Q: What chemical problem does this site on Prochlorococcus phycocyanobilin:ferredoxin oxidoreductase pose for a 69-residue minibinder?

Target: MESVFCIQSELNPLLLEAFELIKNRINSLNDLEPLYIDPMLSRIYRKQNEEKLFIINEFYQAKGFRKIHLEVAKLGKSLEILHCVFFPDPCYDLPIFGADLVVNSNNISAGIVDLSPVGKHLPDCLISQMRSLKVSKFTEPGKLPEWGFIFSPYVAFIRPVDFLEEKSFLELIDQYLSLLLSLLVKVKRDEINSLDAMCRLNYQKRYCLNQKRNDKTRGILTKFFGSSWADEYINKILFEC

Starting binder: MVIEFDDESSFEEYQELMAKEFFSDDDDDDDYGYIIFYAKRDKNGEYRYFARFFDNLEDYQRFYRSLFF

Structure prediction before any mutation:
């Protein structure tokens, strides 16, 4: 609670809104517990020449999810990042939820949100629900990188052009989380050694391997912390499967 | 400089205190350098909680890499 007050003074209100809607969905999960990875980098702060940089990491596990990572960062005077991934328990037939929000100065400069498959296709019931969503058109879609084949056909990668598109993107984040949690209620847990669970875990490993190819994330982190730091952070904190 | 905390509760309390100080406007002429709040498992599998302070990027980077070896 009190950390949220300190963060509110340093973060764009839209990024904070996204953080709070995701946090509310996390807090609604059954069997929610903090997840302690090793090493756990809870917070990184830097202040130099009146420039404040921070990265704050939260990790959770819950029924249906082996790892949930929620990260907020402020890097330099104007760059703010929200990153969130829900890695499902592979015994549940659930996609990977991923959301990233980049704020530059006062506006969301880019956003991506997806329910990424852990098989050849998303489950049929999820596809039906995603097709029925009324999604506002976004004027300027982003271009997926060559490793973007890990995302579903319903990935939204966008550069909002105004406040209405910014709010629409936040609504889409919440809609995808709502679909994910509704699916969790419906799916049955498979046996831990089943071929289906093993296959889904391999798709999650493939997702992490390809996410490590993100040159834009690596470039940003390298600028502020150096290339060796960036490599370790990407490999061990962001995308360790 | 390194601080080790007795338990998770004291680690969280110190993080909250430092967040309030870090976001305060009254330390304009002092640089913190880098502060890392981290936890690591000991040989018994128990987490130990730390705050570590660095004056410059080079020392911070050297320590940061050591966390993963």
């Amino acid at each position: 609670m009190e950390s949220v007050f300190c963060i509110q003074s340093e973060l764009n209100p839209l990024l904070l809104e996204a953080f709070e809607l995701i946090k509310n969905r996390i807090n609604s999960l059954n069997d929610l517990e903090p997840l302690y990875i090793d090493p756990m980098l809870s917070r990184i702060y830097r202040k130099q020449n009146e420039e404040k940089l921070f990265i704050i990491n939260e990790f959770y596990q819950a029924k249906g999810f082996r790892k949930i990572h929620l990260e907020v960062a402020k890097l330099g005077k104007s760059l703010e990042i929200l990153h969130c991934v829900f890695f499902p328990d592979p015994c549940y037939d659930l996609p990977i939820f991923g959301a990233d929000l980049v704020v530059n100065s006062n506006n969301i400069s880019a956003g991506i949100v997806d329910l990424s498959p852990v098989g050849k296709h998303l489950p049929d019931c999820l596809i039906s629900q995603m097709r029925s969503l009324k999604v506002s058109k976004f004027t300027e879609p982003g271009k997926l990188p060559e490793w973007g084949f890990i995302f579903s056909p319903y990935v939204a990668f966008i550069r909002p052009v105004d406040f209405l598109e910014e709010k629409s993107f936040l609504e889409l984040i919440d809609q995808y989380l709502s679909l994910l949690l509704s699916l969790l209620v419906k799916v049955k847990r498979d046996e831990i050694n089943s071929l289906d669970a093993m296959c889904r875990l391999n798709y999650q490993k493939r997702y992490c391997l390809n996410q490590k190819r993100n040159d834009k994330t690596r470039g940003i982190l390298t600028k502020f912390f150096g290339s060796s730091w960036a490599d370790e952070y990407i490999n061990k904190i962001l995308f360790e499967c | 400089m390194v601080i080790e905390f007795d338990d998770e509760s004291s680690f969280e309390e110190y993080q909250e205190l430092m967040a309030k100080e870090f976001f305060s406007d009254d330390d304009d002429d002092d640089d913190y350098g880098y502060i890392i709040f981290y936890a690591k498992r000991d040989k018994n599998g128990e987490y130990r909680y730390f705050a570590r302070f660095f004056d410059n990027l080079e020392d911070y980077q050297r320590f940061y890499r050591s966390l993963f070896f």

A: The site mixes an exposed strand edge, charged side chains and aromatic surfaces, so a binder must satisfy polar groups while covering nonpolar ones. The starting binder pairs its second strand with the target's M40 to K47 stretch. Its first helix lies against target C6, Y45 and F54, and its third against target F225 and W229. All structures and binding outcomes here are computer predictions, not measurements.

Q: What does Y34F/F37E do in the binder's second strand?

A: It outperforms the start in silico and becomes the working design. Binder F34 gives up the tyrosine's hydrogen bond to target R46 but still packs against it. Binder E37 keeps the backbone bonds to target S42 and R43 and the packing on R43 and Y45. A carboxylate may suit the positive R43, although no salt bridge appears and neither substitution is tested alone.

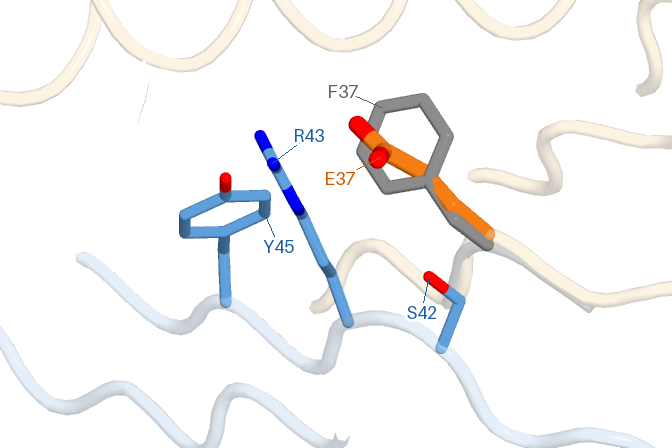
F37E beside target S42, R43 and Y45, with the old side chain gray, the new one orange and target residues blue. Each close-up shows one of several predicted models, with close polar atoms joined by dashes; the text goes by what most predictions agree on, which may be fewer bonds.

Q: And F34A/E37K/Y38F, on the same strand?

A: Predicted affinity is far lower, so the candidate is dropped. The model cannot place it reliably, leaving only the old contacts to reason from. Alanine removes the ring that lay on target R46, lysine brings positive charge near target R43, and phenylalanine strips the hydroxyl from a residue touching target L41. Any of these could contribute.

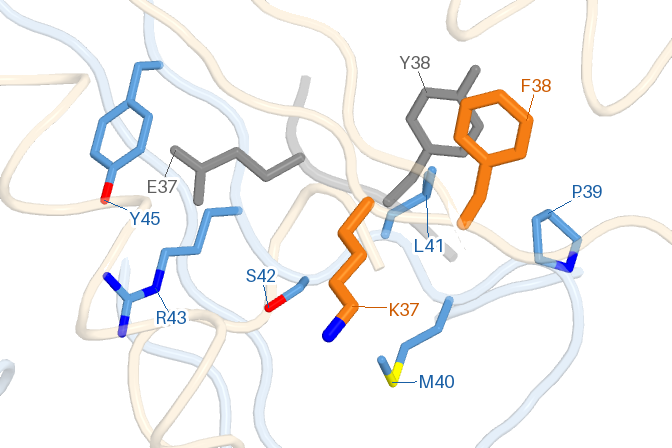
E37K and Y38F laid onto the earlier design's pose, with target P39 to R43 and Y45.

Q: How does F22Y/E37L/L67W fare?

A: It ranks far lower, with no dependable bound structure, and is set aside. In the working design, binder F22 in the first helix nestles among target Y45, R46, K47, K52 and F54, while L67 in the third touches target P39. Larger side chains might crowd either spot, and leucine removes the charge near target R43, but these effects cannot be separated.

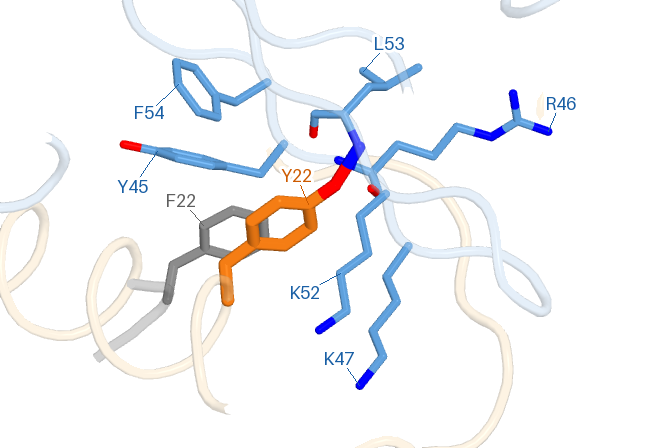
F22Y with target Y45, R46, K47, K52, L53 and F54.

Q: What about F23Y alone?

A: It is expected to hurt, and F23 stays. This first-helix ring of the binder rests on target C6, I7, E10, Y45 and F54. The variant's placement is uncertain, but a plausible reading is that this largely nonpolar patch accommodates an added hydroxyl poorly.

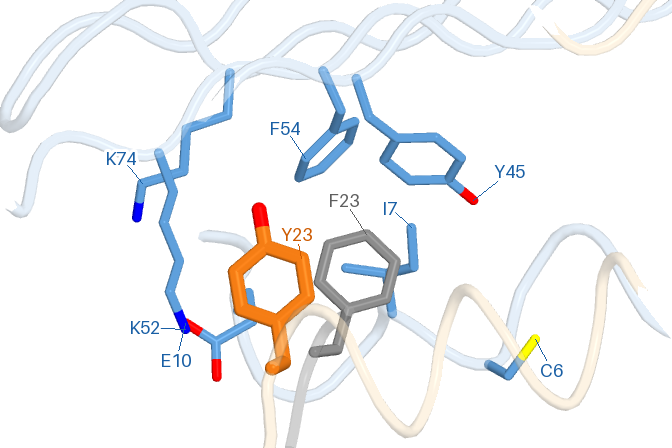
F23Y with target C6, I7, E10, Y45, K52, F54 and K74.

Q: Where does E16M/I35F/F68Y land?

A: Far behind in the prediction, and it is discarded without a trustworthy pose. Binder E16, in the first helix, only grazes target E2 and R43. Binder I35 pairs with and packs on target Y45, and F68, near the chain's end, lies on target P39, E232 and K236. Extra bulk at 35 or 68 could disturb the fit, though the cause is unresolved.

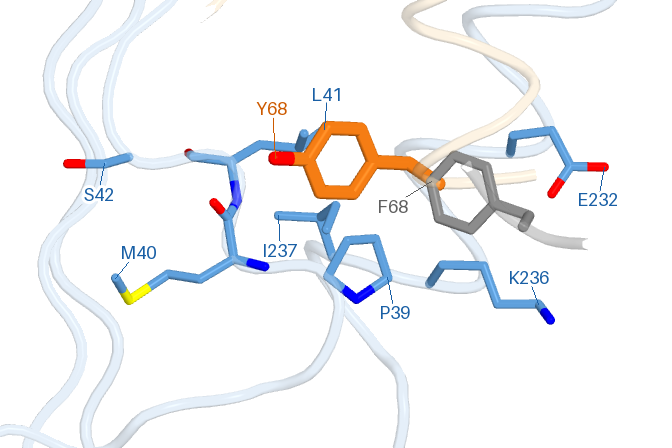
F68Y laid onto the earlier design's pose, with target P39 to S42, E232, K236 and I237.

Q: What happens with Y32F/E37Y/Y38K?

A: The candidate underperforms badly in silico and is not kept. Binder Y32, in the loop before the second strand, contacts target K47 through backbone and packing, and Y38 touches target L41. No clear binding geometry emerges for the variant. Losing the acid at 37 and adding a lysine next door may suit this basic target strand poorly.

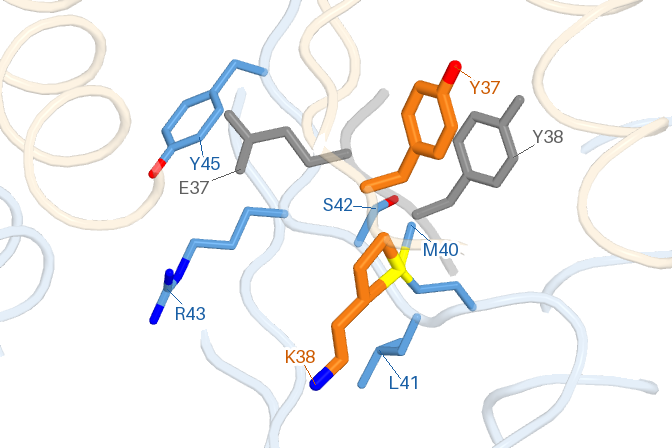
E37Y and Y38K with target M40 to R43 and Y45.

Q: Does E16D/F68G change anything?

A: Predicted affinity is about level, and the working design stands. Binder D16 is as peripheral as the glutamate, brushing target S3 and R43. Glycine gives up the contacts of F68, but neighboring binder F69 now packs on target P39 and K236, which may compensate.

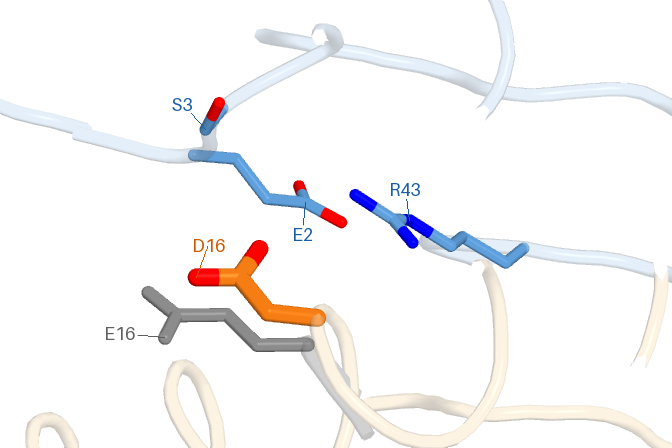
E16D with target E2, S3 and R43.

Q: What is the outcome for A19F/Y47W/Y64F?

A: It comes out ahead in the prediction, and all three substitutions carry forward. In the binder's first helix, A19 touched only target C6, whereas F19 also reaches S3, I7, R43, Y45 and I56. In its third strand, W47 trades a hydrogen bond to the backbone of target Y36 for wider packing across Y36, D38 and M40. In its third helix, F64 loses a hydrogen bond to the backbone of target Y233 but packs on that residue, while staying against L41, W229 and E232. Broader nonpolar contact probably explains the gain, with each substitution's share unknown.

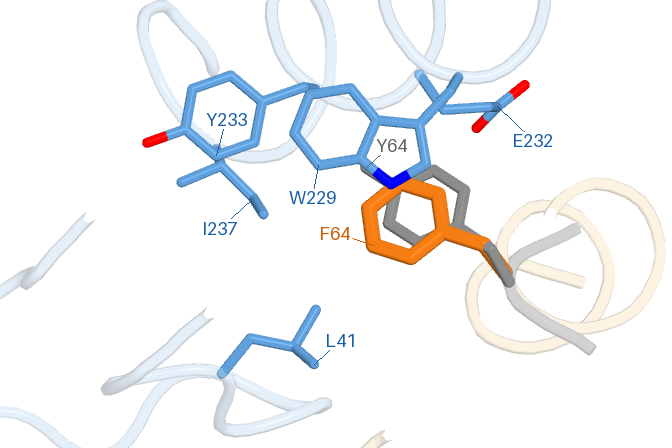
Y64F with target L41, W229, E232, Y233 and I237.

Q: How about A39Y, further along the binder's second strand?

A: The ranking hardly moves, so alanine remains. Tyrosine preserves the backbone pairing and packing with target M40 and adds contact with target Y36. Elsewhere, small gains come with losses, including the bond from binder S24 to target K52, and they may cancel.

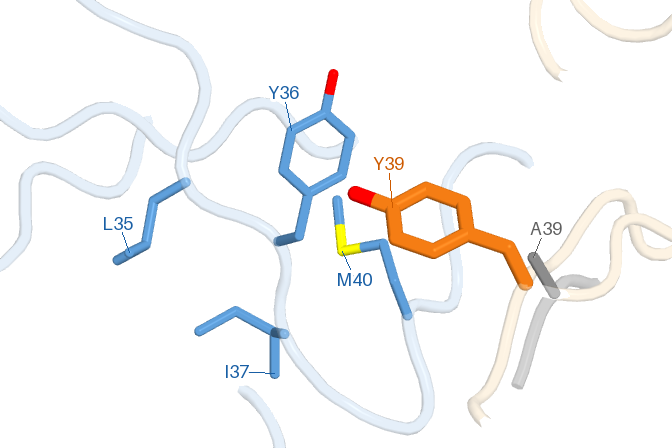
A39Y with target L35, Y36, I37 and M40.

Q: And G33E, at the start of that strand?

A: It is expected to help, and it joins the working design. Binder G33 had no stable contact, whereas E33 forms a backbone hydrogen bond with target K47. Glutamate is less flexible than glycine and may steady the strand's end, and its charge should suit target R46 and K47.

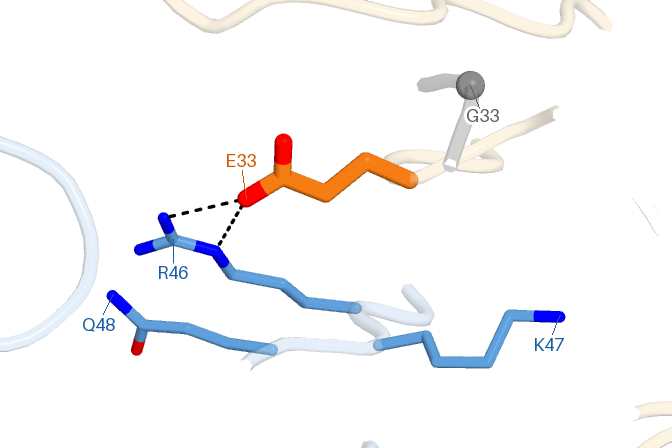
G33E with target R46, K47 and Q48.

Q: What does the model make of F34H/F68Y?

A: It ranks the pair far lower, finds no convincing docking, and both phenylalanines stay. Histidine puts a more polar ring where binder F34 lay on target R46. Tyrosine adds a hydroxyl where binder F68 met target P39, E232, K236 and I237. F68Y has now appeared in two candidates that fall far behind, but never alone.

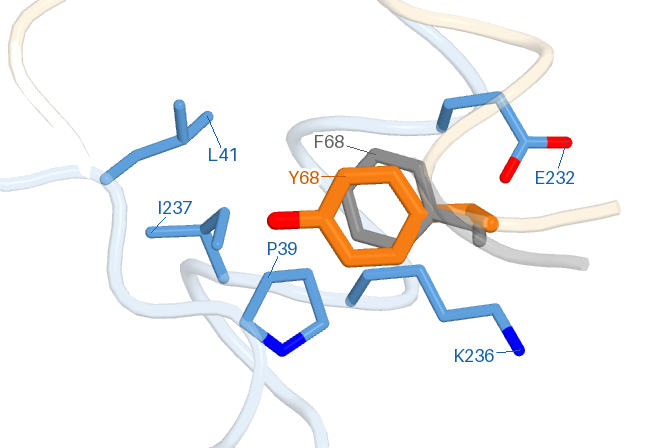
F68Y with target P39, L41, E232, K236 and I237.

Q: What comes of D30N/R65K?

A: It ties, roughly, in silico and is not adopted. Binder N30, in a loop, makes a backbone hydrogen bond to target K47, which the aspartate only skimmed. Binder K65, in the third helix, lightly touches target S228 and E232, much as arginine did S228. Both positions seem marginal to the interface.

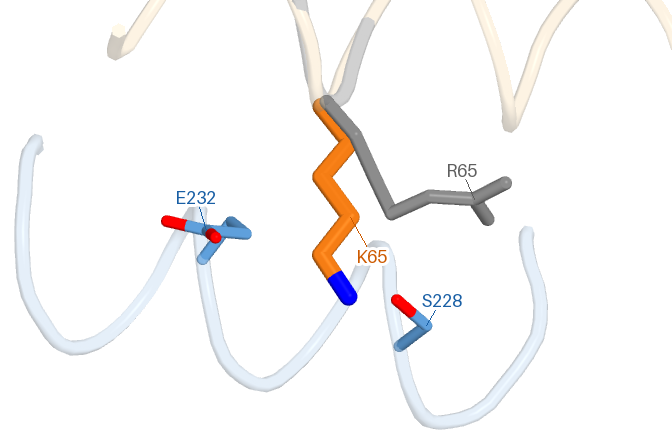
R65K with target S228 and E232.

Q: How does F23L/E37G compare?

A: Predicted affinity is much lower, and the working design is unchanged. Binder L23 touches target I7 and E10 but loses the ring's contacts with K52 and F54. Binder G37 retains its backbone bond to target R43, while losing the one to S42 and the side-chain packing on R43. Thinner packing and a looser strand are both plausible causes.

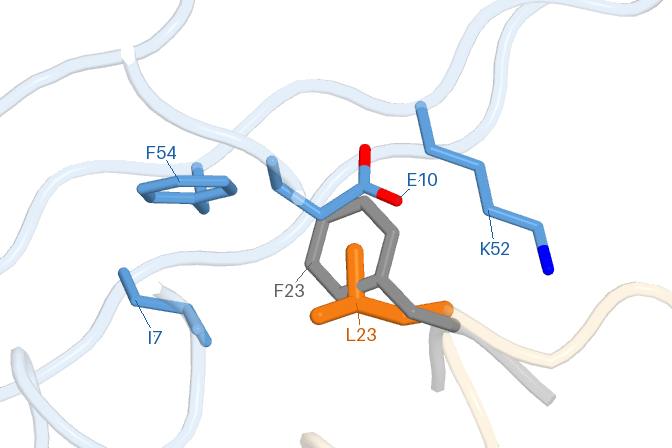
F23L with target I7, E10, K52 and F54.

Q: What about Y60F, in the binder's third helix?

A: It outperforms the working design by a wide margin in silico and replaces it. Binder Y60 hydrogen-bonded to target W229 and packed against it. F60 loses that bond but contacts target I44 and F225 as well as W229. The ring apparently settles better into this hydrophobic cluster without a hydroxyl, which is costly to bury even when it has a partner.

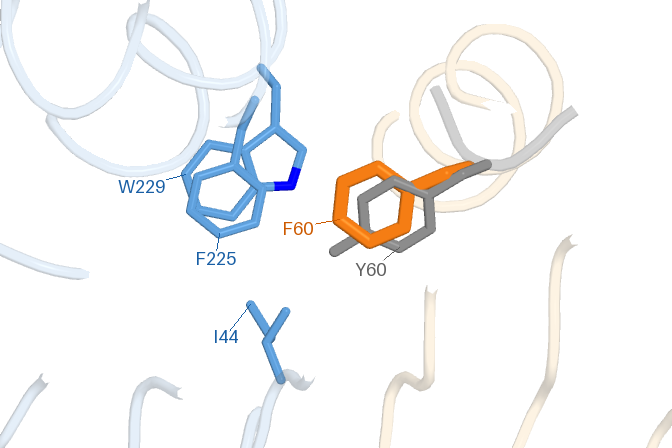
Y60F with target I44, F225 and W229.

Q: And F34L?

A: It draws about even in the prediction, so F34 is retained. Binder L34 packs on target R46 and F225 just as the phenylalanine does, suggesting that this position needs nonpolar bulk more than an aromatic ring.

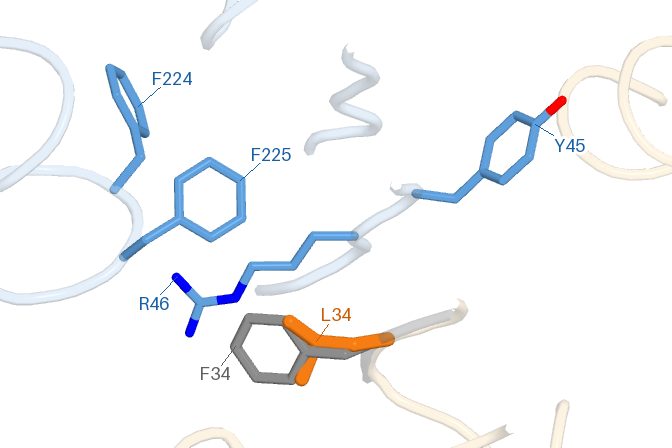
F34L with target Y45, R46, F224 and F225.

Q: Which design ranks best overall?

A: The one carrying A19F/G33E/Y34F/F37E/Y47W/Y60F/Y64F. Its predicted affinity is far higher than the start's, and its interface, which includes a salt bridge from binder E33 to target R46, is modelled with confidence.

Final binder: MVIEFDDESSFEEYQELMFKEFFSDDDDDDDYEFIIEYAKRDKNGEWRYFARFFDNLEDFQRFFRSLFF

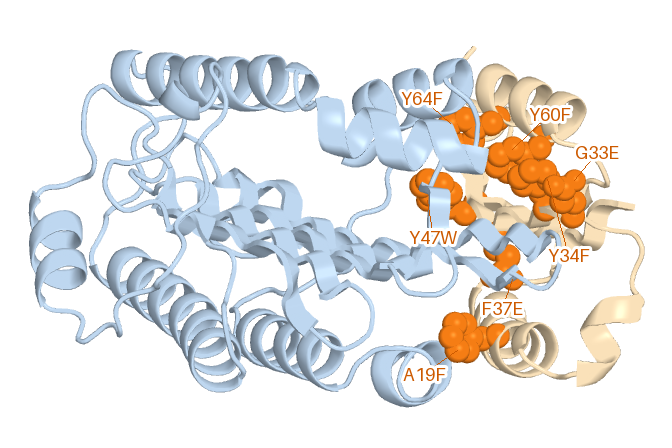
The whole final complex, with the target pale blue, the binder pale orange and side chains that differ from the start as orange spheres.

Q: So what does this target want from a binder?

A: The predictions favor a paired strand flanked by hydrophobic helix faces. Binder positions 33, 35, 37 and 39 supply backbone bonds to the target strand, with glutamate preferred at 33 and, less certainly, at 37, near target R46 and R43. Position 34 takes phenylalanine or leucine, and W47 covers target Y36.

On one flank, the predictions favor binder phenylalanines at 19, 22 and 23, over the patch around target Y45 and F54. On the other, they favor them at 60 and 64, around target W229, with the clearest evidence at 60. Binder positions 16, 30, 39 and 65 appear tolerant of the changes tried.

They argue against a hydroxyl on the binder's ring at 23 or 60. More tentatively, since these come only in combinations, they disfavor replacing binder E37, putting alanine or histidine at 34, and using tyrosine at 68.